The target was an HNH domain-containing protein from Salinivirgaceae, possibly just one domain of it: MNNFKCPKCDAYLNICDQIVLAAENEIGQHGLILLHQELGNYTVDFHEKFNVTQGEKLKLYCPACHKNLTSHKTDELAHIVMEDEDGTPFEIHFSKTKGEEATYKIEGKSVEYYGISHPKYLNFFNLSAIK

The starting design was an 82-residue minibinder: NFLKKIEKKLDELEEMVDKKEDIKKLISKADIIIEMIEFEDPDKYSELIKKLEKIKAYILKGNYDKAKKTIKKLKKIIKELQ

Modelled complex:
Amino acid sequence: MNNFKCPKCDAYLNICDQIVLAAENEIGQHGLILLHQELGNYTVDFHEKFNVTQGEKLKLYCPACHKNLTSHKTDELAHIVMEDEDGTPFEIHFSKTKGEEATYKIEGKSVEYYGISHPKYLNFFNLSAIK
Amino acid sequence: NFLKKIEKKLDELEEMVDKKEDIKKLISKADIIIEMIEFEDPDKYSELIKKLEKIKAYILKGNYDKAKKTIKKLKKIIKELQ
């Protein structure tokens, strides 16, 4: 079973099949966002009082250490760590924008991509390793 | 529907305690559940939060039997609230 961790504090972010992150929408409301842990599955649960409009860019934070999860590749993406069942770590970068289905899984020089919007940010990754 | 989501996550936490998984992982997962309850309604569900804090304390002490029993009590409380 894969686990997901904060790249800054190593706290585990997932339970069952969901990744739990703290979020702030563009009007400054705070909430929790529950992402599906399967890469390429863009099912998301929001609390009914935490409204996010299509095309809105969220600020995403670790719920444990409260640090910003913005990717070092670009401020359009968030960054978390995935551990596979063997303990192998992968960088997971994904769009912070609702409706943008773009996810990148990185191990060393290898890049896997998911989602229909994946071409949008490919230029931030090593193209010779992209599958 | 909220209480069913919590019950499902407690089922996983109980399984992890049975397997005596890593303490830091167990505490992180318990904290996720607490955060979800605090976001939903911390005053209404304060008893659930208190039980989860007790579960964390047992895990930190290495008392997996009491942690598991407390998870079972918590799941019973959740079923009575539904």

The site combined target loops, including the stretch from Tyr12 to Cys16 and another bearing His47, with strand residues such as Val20 and Leu32. The binder met it with two helices. Helix 1 lay against the target's Ile15 and Cys16, while helix 2 ran from its Tyr12 to its His47. All structures and binding effects described here come from computer models, and none was measured. Each round mutated the parent sequence, meaning the best binder up to that point.

Round 1 combined Lys8Val and Glu12Trp in helix 1 with Lys25Glu in helix 2, and predicted binding was sharply reduced. In the parent, Lys8 grazed the target's Cys16, Glu12 hydrogen-bonded to that residue's backbone, and Lys25 rested on the target's Tyr12. The variant could not be placed reliably, so its contacts are unknown, although tryptophan cannot accept a hydrogen bond as glutamate does.

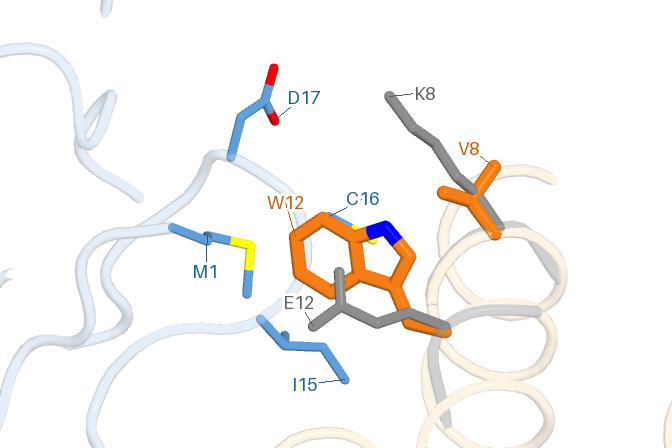
Glu12Trp and Lys8Val laid onto the parent's pose near target Ile15 and Cys16, with old side chains in gray, new ones in orange and target residues in blue. Each close-up shows one of several predicted models, with close polar atoms joined by dashes; the discussion ignores those that don't recur across predictions.

Lys5Arg, Ser28Trp and Ile32Ser came next and greatly reduced predicted binding. No dependable pose emerged. Arginine kept the charge with which Lys5 had paired with the target's Asp45, so the helix 2 mutations seem likelier causes. Tryptophan replaced a small hydroxyl bonded to the backbone of the target's Tyr12, and serine replaced a hydrophobic side chain nestled among its Leu13, Ile15 and Val20.

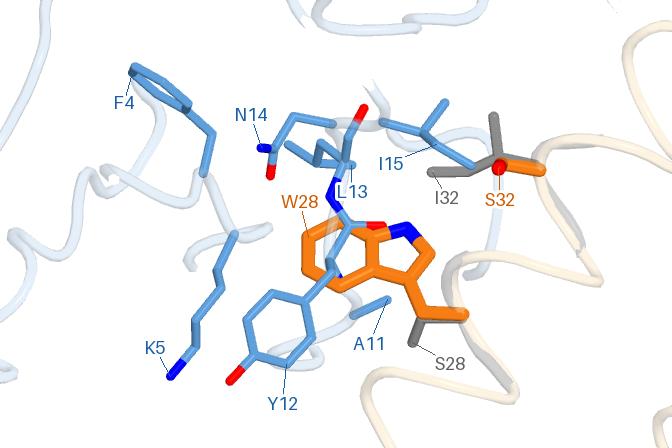
Ser28Trp and Ile32Ser laid onto the parent's pose, near target Tyr12, Leu13 and Ile15.

Round 3 put Lys29Ser, Ile32Asp and Phe39Gln into helix 2. Predicted binding fell steeply, and the binding mode became uncertain. Lys29 had hydrogen-bonded to the target's Asn3 and Asn14 backbone, which serine may be too short to reach, and Phe39 had covered its Gly31, Leu32 and His47. Aspartate at position 32 would also press a charge against a hydrophobic patch, which is usually costly.

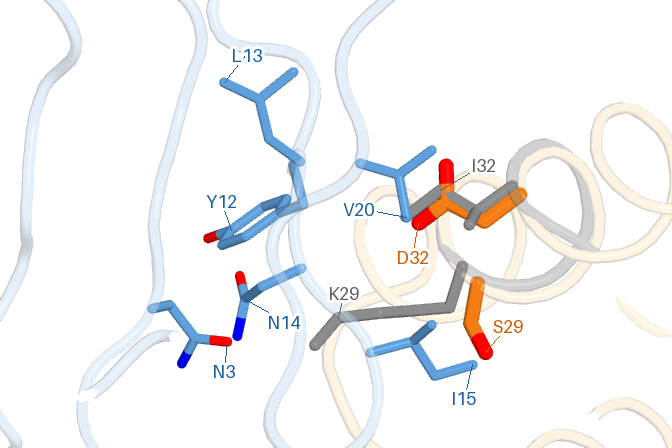
Ile32Asp and Lys29Ser laid onto the parent's pose, near target Asn3, Asn14, Ile15 and Val20.

With Lys29Phe, Ile32Val and Glu40Asp, again in helix 2, predicted binding was also much reduced. Phenylalanine cannot make lysine's side-chain hydrogen bonds, and the other mutations shortened residues that had reached the target's Val20 and His47, respectively. Without a trustworthy pose, the cause stayed open.

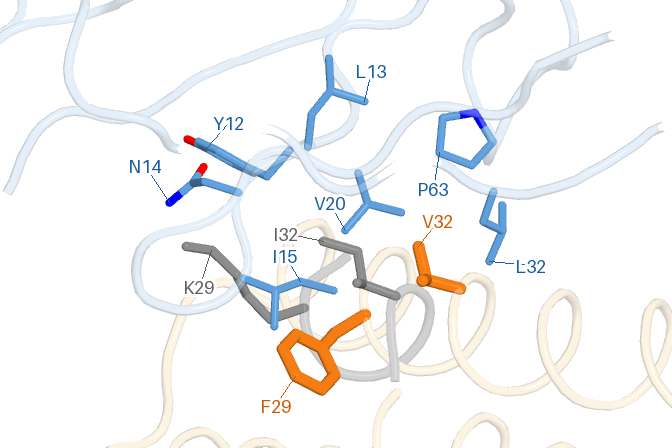
Ile32Val and Lys29Phe beside target Asn14, Ile15 and Val20.

Round 5 tried Ser28Asp, Glu35Asp and Phe39Ser along the same helix, for another large drop in predicted binding. The model found no convincing placement. Position 28 lost the hydroxyl that had engaged the target's Tyr12, while shorter side chains at 35 and 39 may have left its Leu32 uncovered.

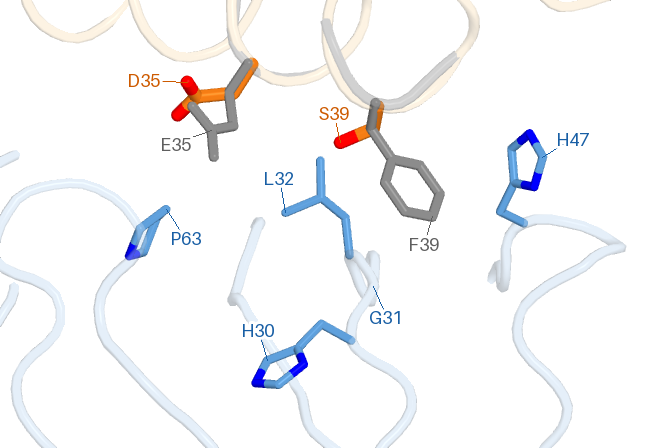
Phe39Ser and Glu35Asp laid onto the parent's pose, near target Gly31, Leu32 and His47.

Lys5Met, Asp31His and Glu40Tyr followed, and predicted binding improved. In helix 1, position 5 gave up its salt bridge for a light touch on the target's Gln18 and Leu34. In helix 2, where Asp31 had made no steady contact, histidine reached the target's Ala64 and hydrogen-bonded to its Pro63 backbone. Tyr40 stayed against the target's His47 without the old hydrogen bond, and the binder's Met36 settled onto the target's Leu32. The broader footprint may explain the gain. All three mutations entered the parent sequence.

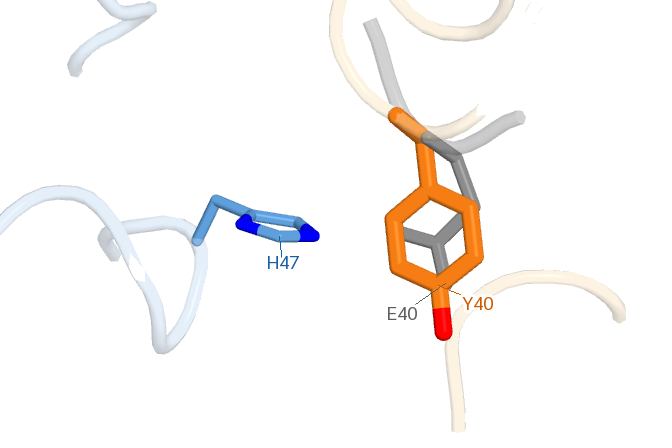
Glu40Tyr beside target His47.

Round 7 made three mutations in helix 2, Lys24Tyr, Ile32Val and Met36Leu, which reduced predicted binding heavily. Lys24 had bonded to the backbone of the target's Cys9 and leaned on its Asp10, and Met36 had lain against its Leu32. Rigid tyrosine and branched leucine might fit less easily than those flexible chains, but there was no reliable pose to check.

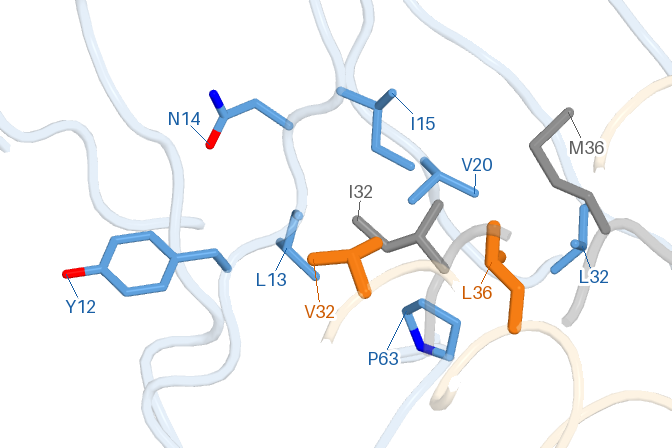
Ile32Val and Met36Leu near target Ile15, Val20 and Leu32.

Round 8 introduced Lys9Phe, Glu35Leu and Phe39Glu. Predicted binding improved greatly. On helix 1, Phe9 lost lysine's hydrogen bond to the target's Gln18 but offered its Ile15 and Cys16 a nonpolar ring. On helix 2, Leu35 sat against the target's Pro63, which glutamate had only brushed. Glu39 still lay along the target's Gly31, Leu32 and His47 and added a hydrogen bond to the Leu32 backbone, while the binder's Met36 extended to the target's Leu34. The likely lesson is to match nonpolar surfaces with nonpolar side chains and exposed backbone with a polar partner, though no single mutation can take the credit. All three were kept.

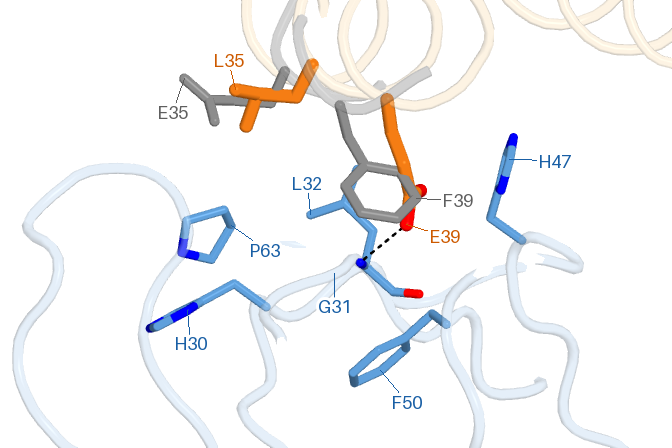
Phe39Glu and Glu35Leu with target Gly31, Leu32, His47 and Pro63.

Lys8Arg, Met16Phe and Ile37Leu were then tested, and they improved predicted binding. Position 8 in helix 1 moved from touching the target's Cys16 to forming a salt bridge with its Asp17, a natural partner for arginine. Farther along, Phe16 met the target's Met1, where methionine had had no steady partner. Position 37 in helix 2 made no lasting target contact before or after, so the contacts reveal no role for it. This variant became the parent sequence.

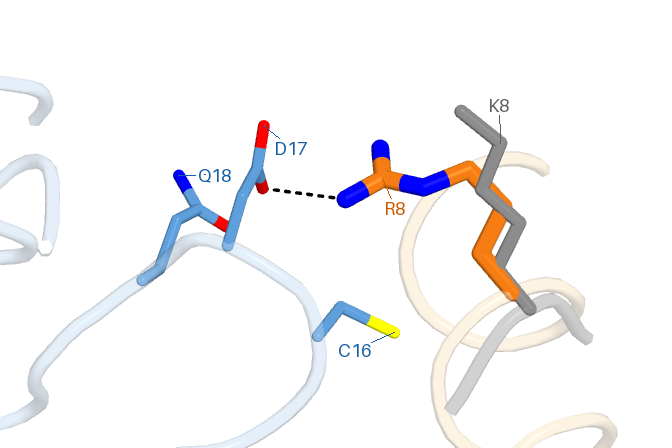
Lys8Arg beside target Cys16, Asp17 and Gln18.

Round 10 brought Glu12Trp, Met36Leu and Glu39Leu, and a large reduction in predicted binding. Trp12 touched the target's Met1 and Cys16 but lost Ile15 and the bond to the Cys16 backbone. Leu36 reached the target's Leu32 but no longer its Leu34. Leu39 kept glutamate's neighbors without the backbone bond. Added nonpolar surface apparently did not make up for the lost hydrogen bonds and reach.

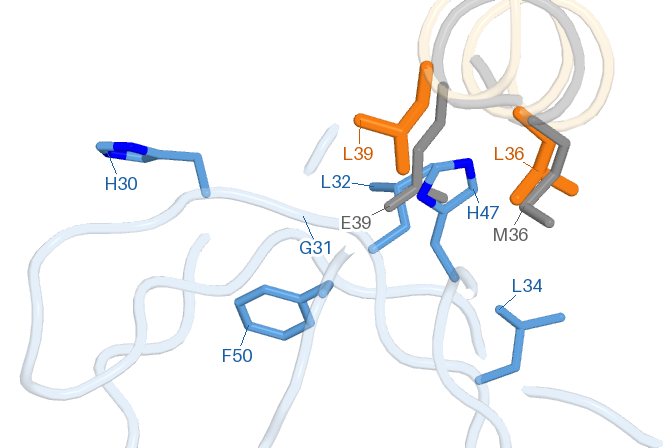
Glu39Leu and Met36Leu near target Leu32, Leu34 and His47.

After Glu12Leu, Ile32Thr and Leu35Phe, predicted binding was far weaker. Leu12 had no stable contact with the target. Thr32 gained a hydrogen bond to the backbone of the target's Tyr12 but let go of its Leu13. Phe35 spread from the target's Pro63 onto its Val20, Ala22 and Leu32, yet the variant still lost ground, perhaps because of the changes at 12 and 32.

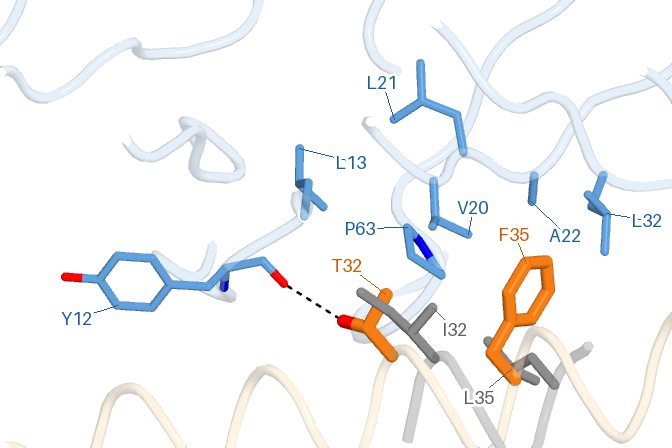
Ile32Thr and Leu35Phe among target Tyr12, Val20, Ala22 and Pro63.

Round 12 altered helix 2 with Ser28Trp, Lys29Leu and His31Val. Predicted binding was strongly reduced. Trp28 touched the target's Ala11, Tyr12 and Ala64 but lost serine's bond to the Tyr12 backbone. Leu29 stayed on the target's Ile15 without bonding to its Asn14 backbone, and Val31 lost histidine's contact with Ala64. This target loop seems to need polar partners for its main chain.

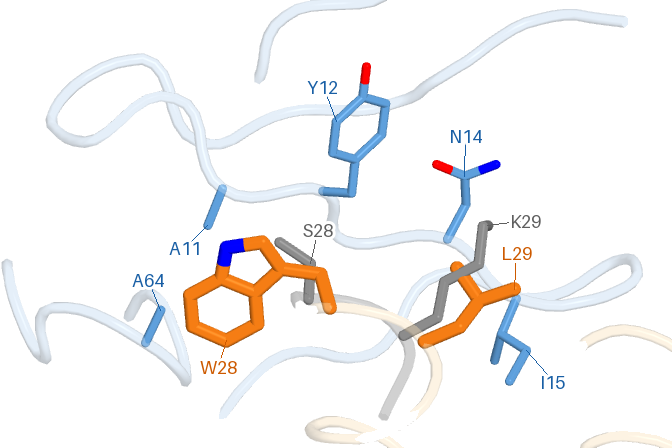
Ser28Trp and Lys29Leu beside target Ala11, Tyr12, Asn14 and Ile15.

Glu12Asp, Ile32Val and Glu39Ala each shortened a side chain, and together they cut predicted binding substantially. Asp12 preserved glutamate's contacts, including the hydrogen bond. Val32 held the target's Val20 but lost its Leu13 and Ile15. Ala39 gave up the target's Gly31 and the bond to its Leu32 backbone, and a new bond from the binder's main chain to the target's His47 evidently did not rescue the variant.

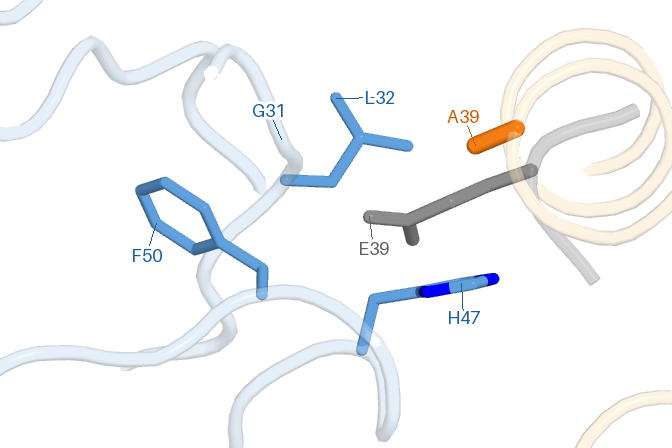
Glu39Ala near target Gly31, Leu32 and His47.

Round 14 placed Met5Arg, Arg8Lys and Phe9Met in helix 1, leaving predicted binding essentially unchanged. Arg5 stayed by the target's Leu34 and formed a salt bridge with its Asp45, while Lys8 traded the bridge to its Asp17 for contact with Cys16. Met9 covered the target's Ile15 and Cys16 as phenylalanine had. One salt bridge may simply have offset the other. The parent sequence was retained.

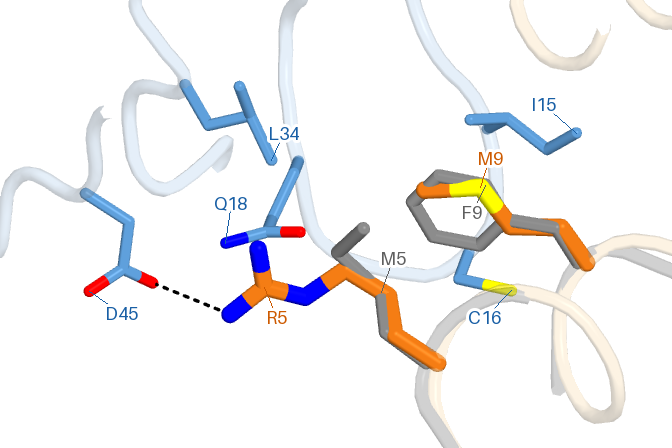
Phe9Met and Met5Arg with target Ile15, Cys16, Leu34 and Asp45.

Next were Phe9Leu, Glu12Gln and Ile32Arg, with which predicted binding was severely reduced. The variant had no well-defined pose. The helix 1 mutations, both facing the target's Ile15 and Cys16, were chemically milder, so suspicion falls on the long, charged arginine directed at its Leu13 and Val20.

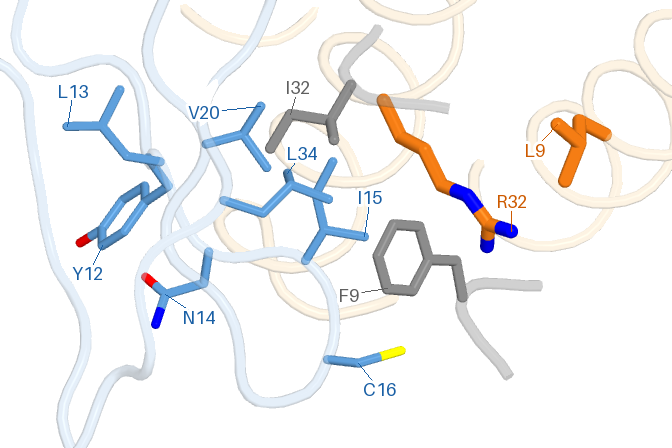
Ile32Arg and Phe9Leu near target Leu13, Ile15, Cys16 and Val20.

Round 16 joined Met5Phe, Lys25Arg and Glu39Arg. Predicted binding dropped a long way, and the model could not settle on a placement. Met5 had touched the target's Leu34, and Lys25 its Tyr12. The most drastic chemical change was at 39, where a bulky positive donor replaced the acceptor bonded to the backbone of the target's Leu32.

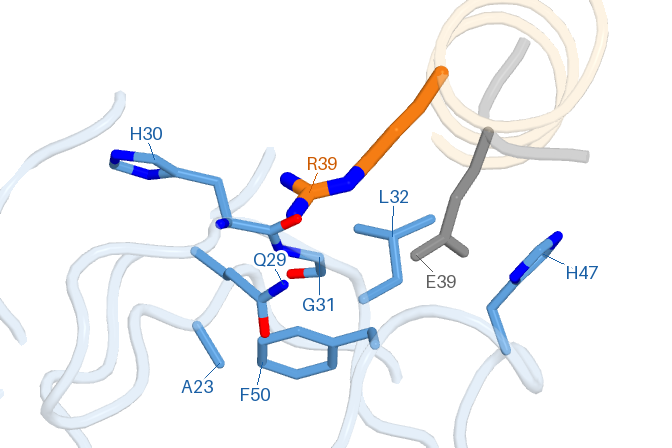
Glu39Arg laid onto the parent's pose, near target Gly31, Leu32 and His47.

With Ile32Val, Glu39Gln and Tyr40Val in helix 2, predicted binding held about level. Gln39 kept the bond to the backbone of the target's Leu32, suggesting that it needs no charge. Val32 again retained only the target's Val20. Val40 left the target's His47 and bonded through its own main chain to the target's Lys49, while the binder's Phe2 moved onto the target's Leu34, Phe46 and His47, possibly compensating. Valine was thus tolerable at 32 in this setting, but the parent sequence stayed.

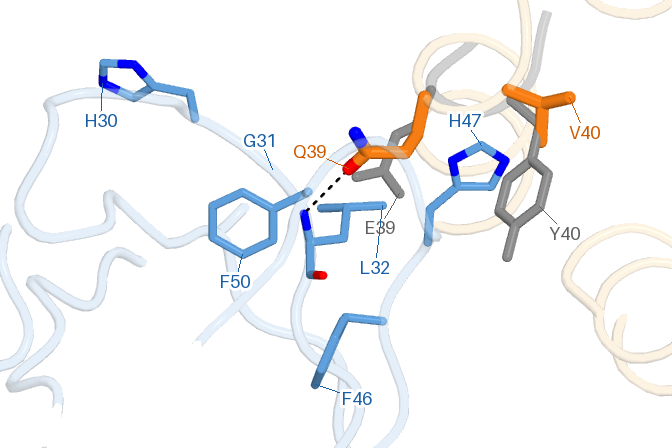
Glu39Gln and Tyr40Val beside target Gly31, Leu32 and His47.

Round 18 tested Glu12Tyr, Lys24Asn and Ile33Leu, and predicted binding was reduced by a wide margin. The binder's Tyr12 still touched the target's Ile15 and Cys16 but lost the backbone bond. In helix 2, Asn24 exchanged lysine's packing against the target's Asp10 for a bond to its backbone, and Leu33 lost the target's Ile15. The binder's Glu39 also lost its backbone bond, so the disturbance seems to have spread.

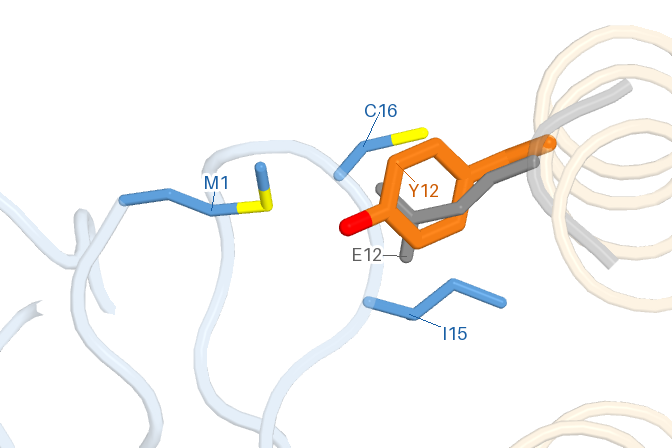
Glu12Tyr near target Met1, Ile15 and Cys16.

The best design was the one from round 9, carrying the mutations of rounds 6, 8 and 9. It had a confidently modelled interface and far better predicted binding than the start: NFLKMIERFLDELEEFVDKKEDIKKLISKAHIIILMLEEYDPDKYSELIKKLEKIKAYILKGNYDKAKKTIKKLKKIIKELQ

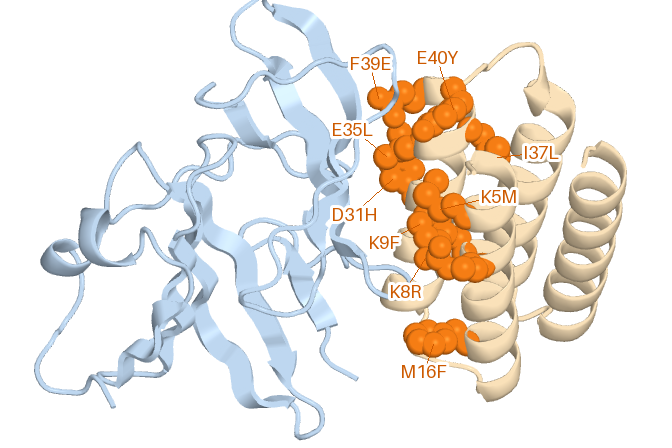
The final complex, with the target in pale blue, the binder in pale orange and side chains that differ from the start as orange spheres.

Since mutations always came in groups, the advice for any one position is an inference. The predictions favor a hydrophobic center on the binder, with phenylalanine or methionine at 9 and isoleucine at 32 and 33 around the target's Ile15 and Val20, leucine at 35 on its Pro63, and methionine at 36 across its Leu32 and Leu34. Around that center they favor side chains that bond to the target's backbone: Glu12 to Cys16, Ser28 to Tyr12, Lys29 to Asn14, and glutamate or glutamine at 39 to Leu32. At the edges, the favored designs had arginine at 8 or 5 facing a target aspartate, Phe16 on the target's Met1 and His31 on its Ala64, while position 40 allowed more than one solution.

The predictions argue against polar or charged residues at binder position 32, and against trading the backbone-bonding side chains for bulky or nonpolar ones. Every variant that replaced Glu12, Ser28 or Lys29 fared much worse in the models, even when the newcomer touched more of the target.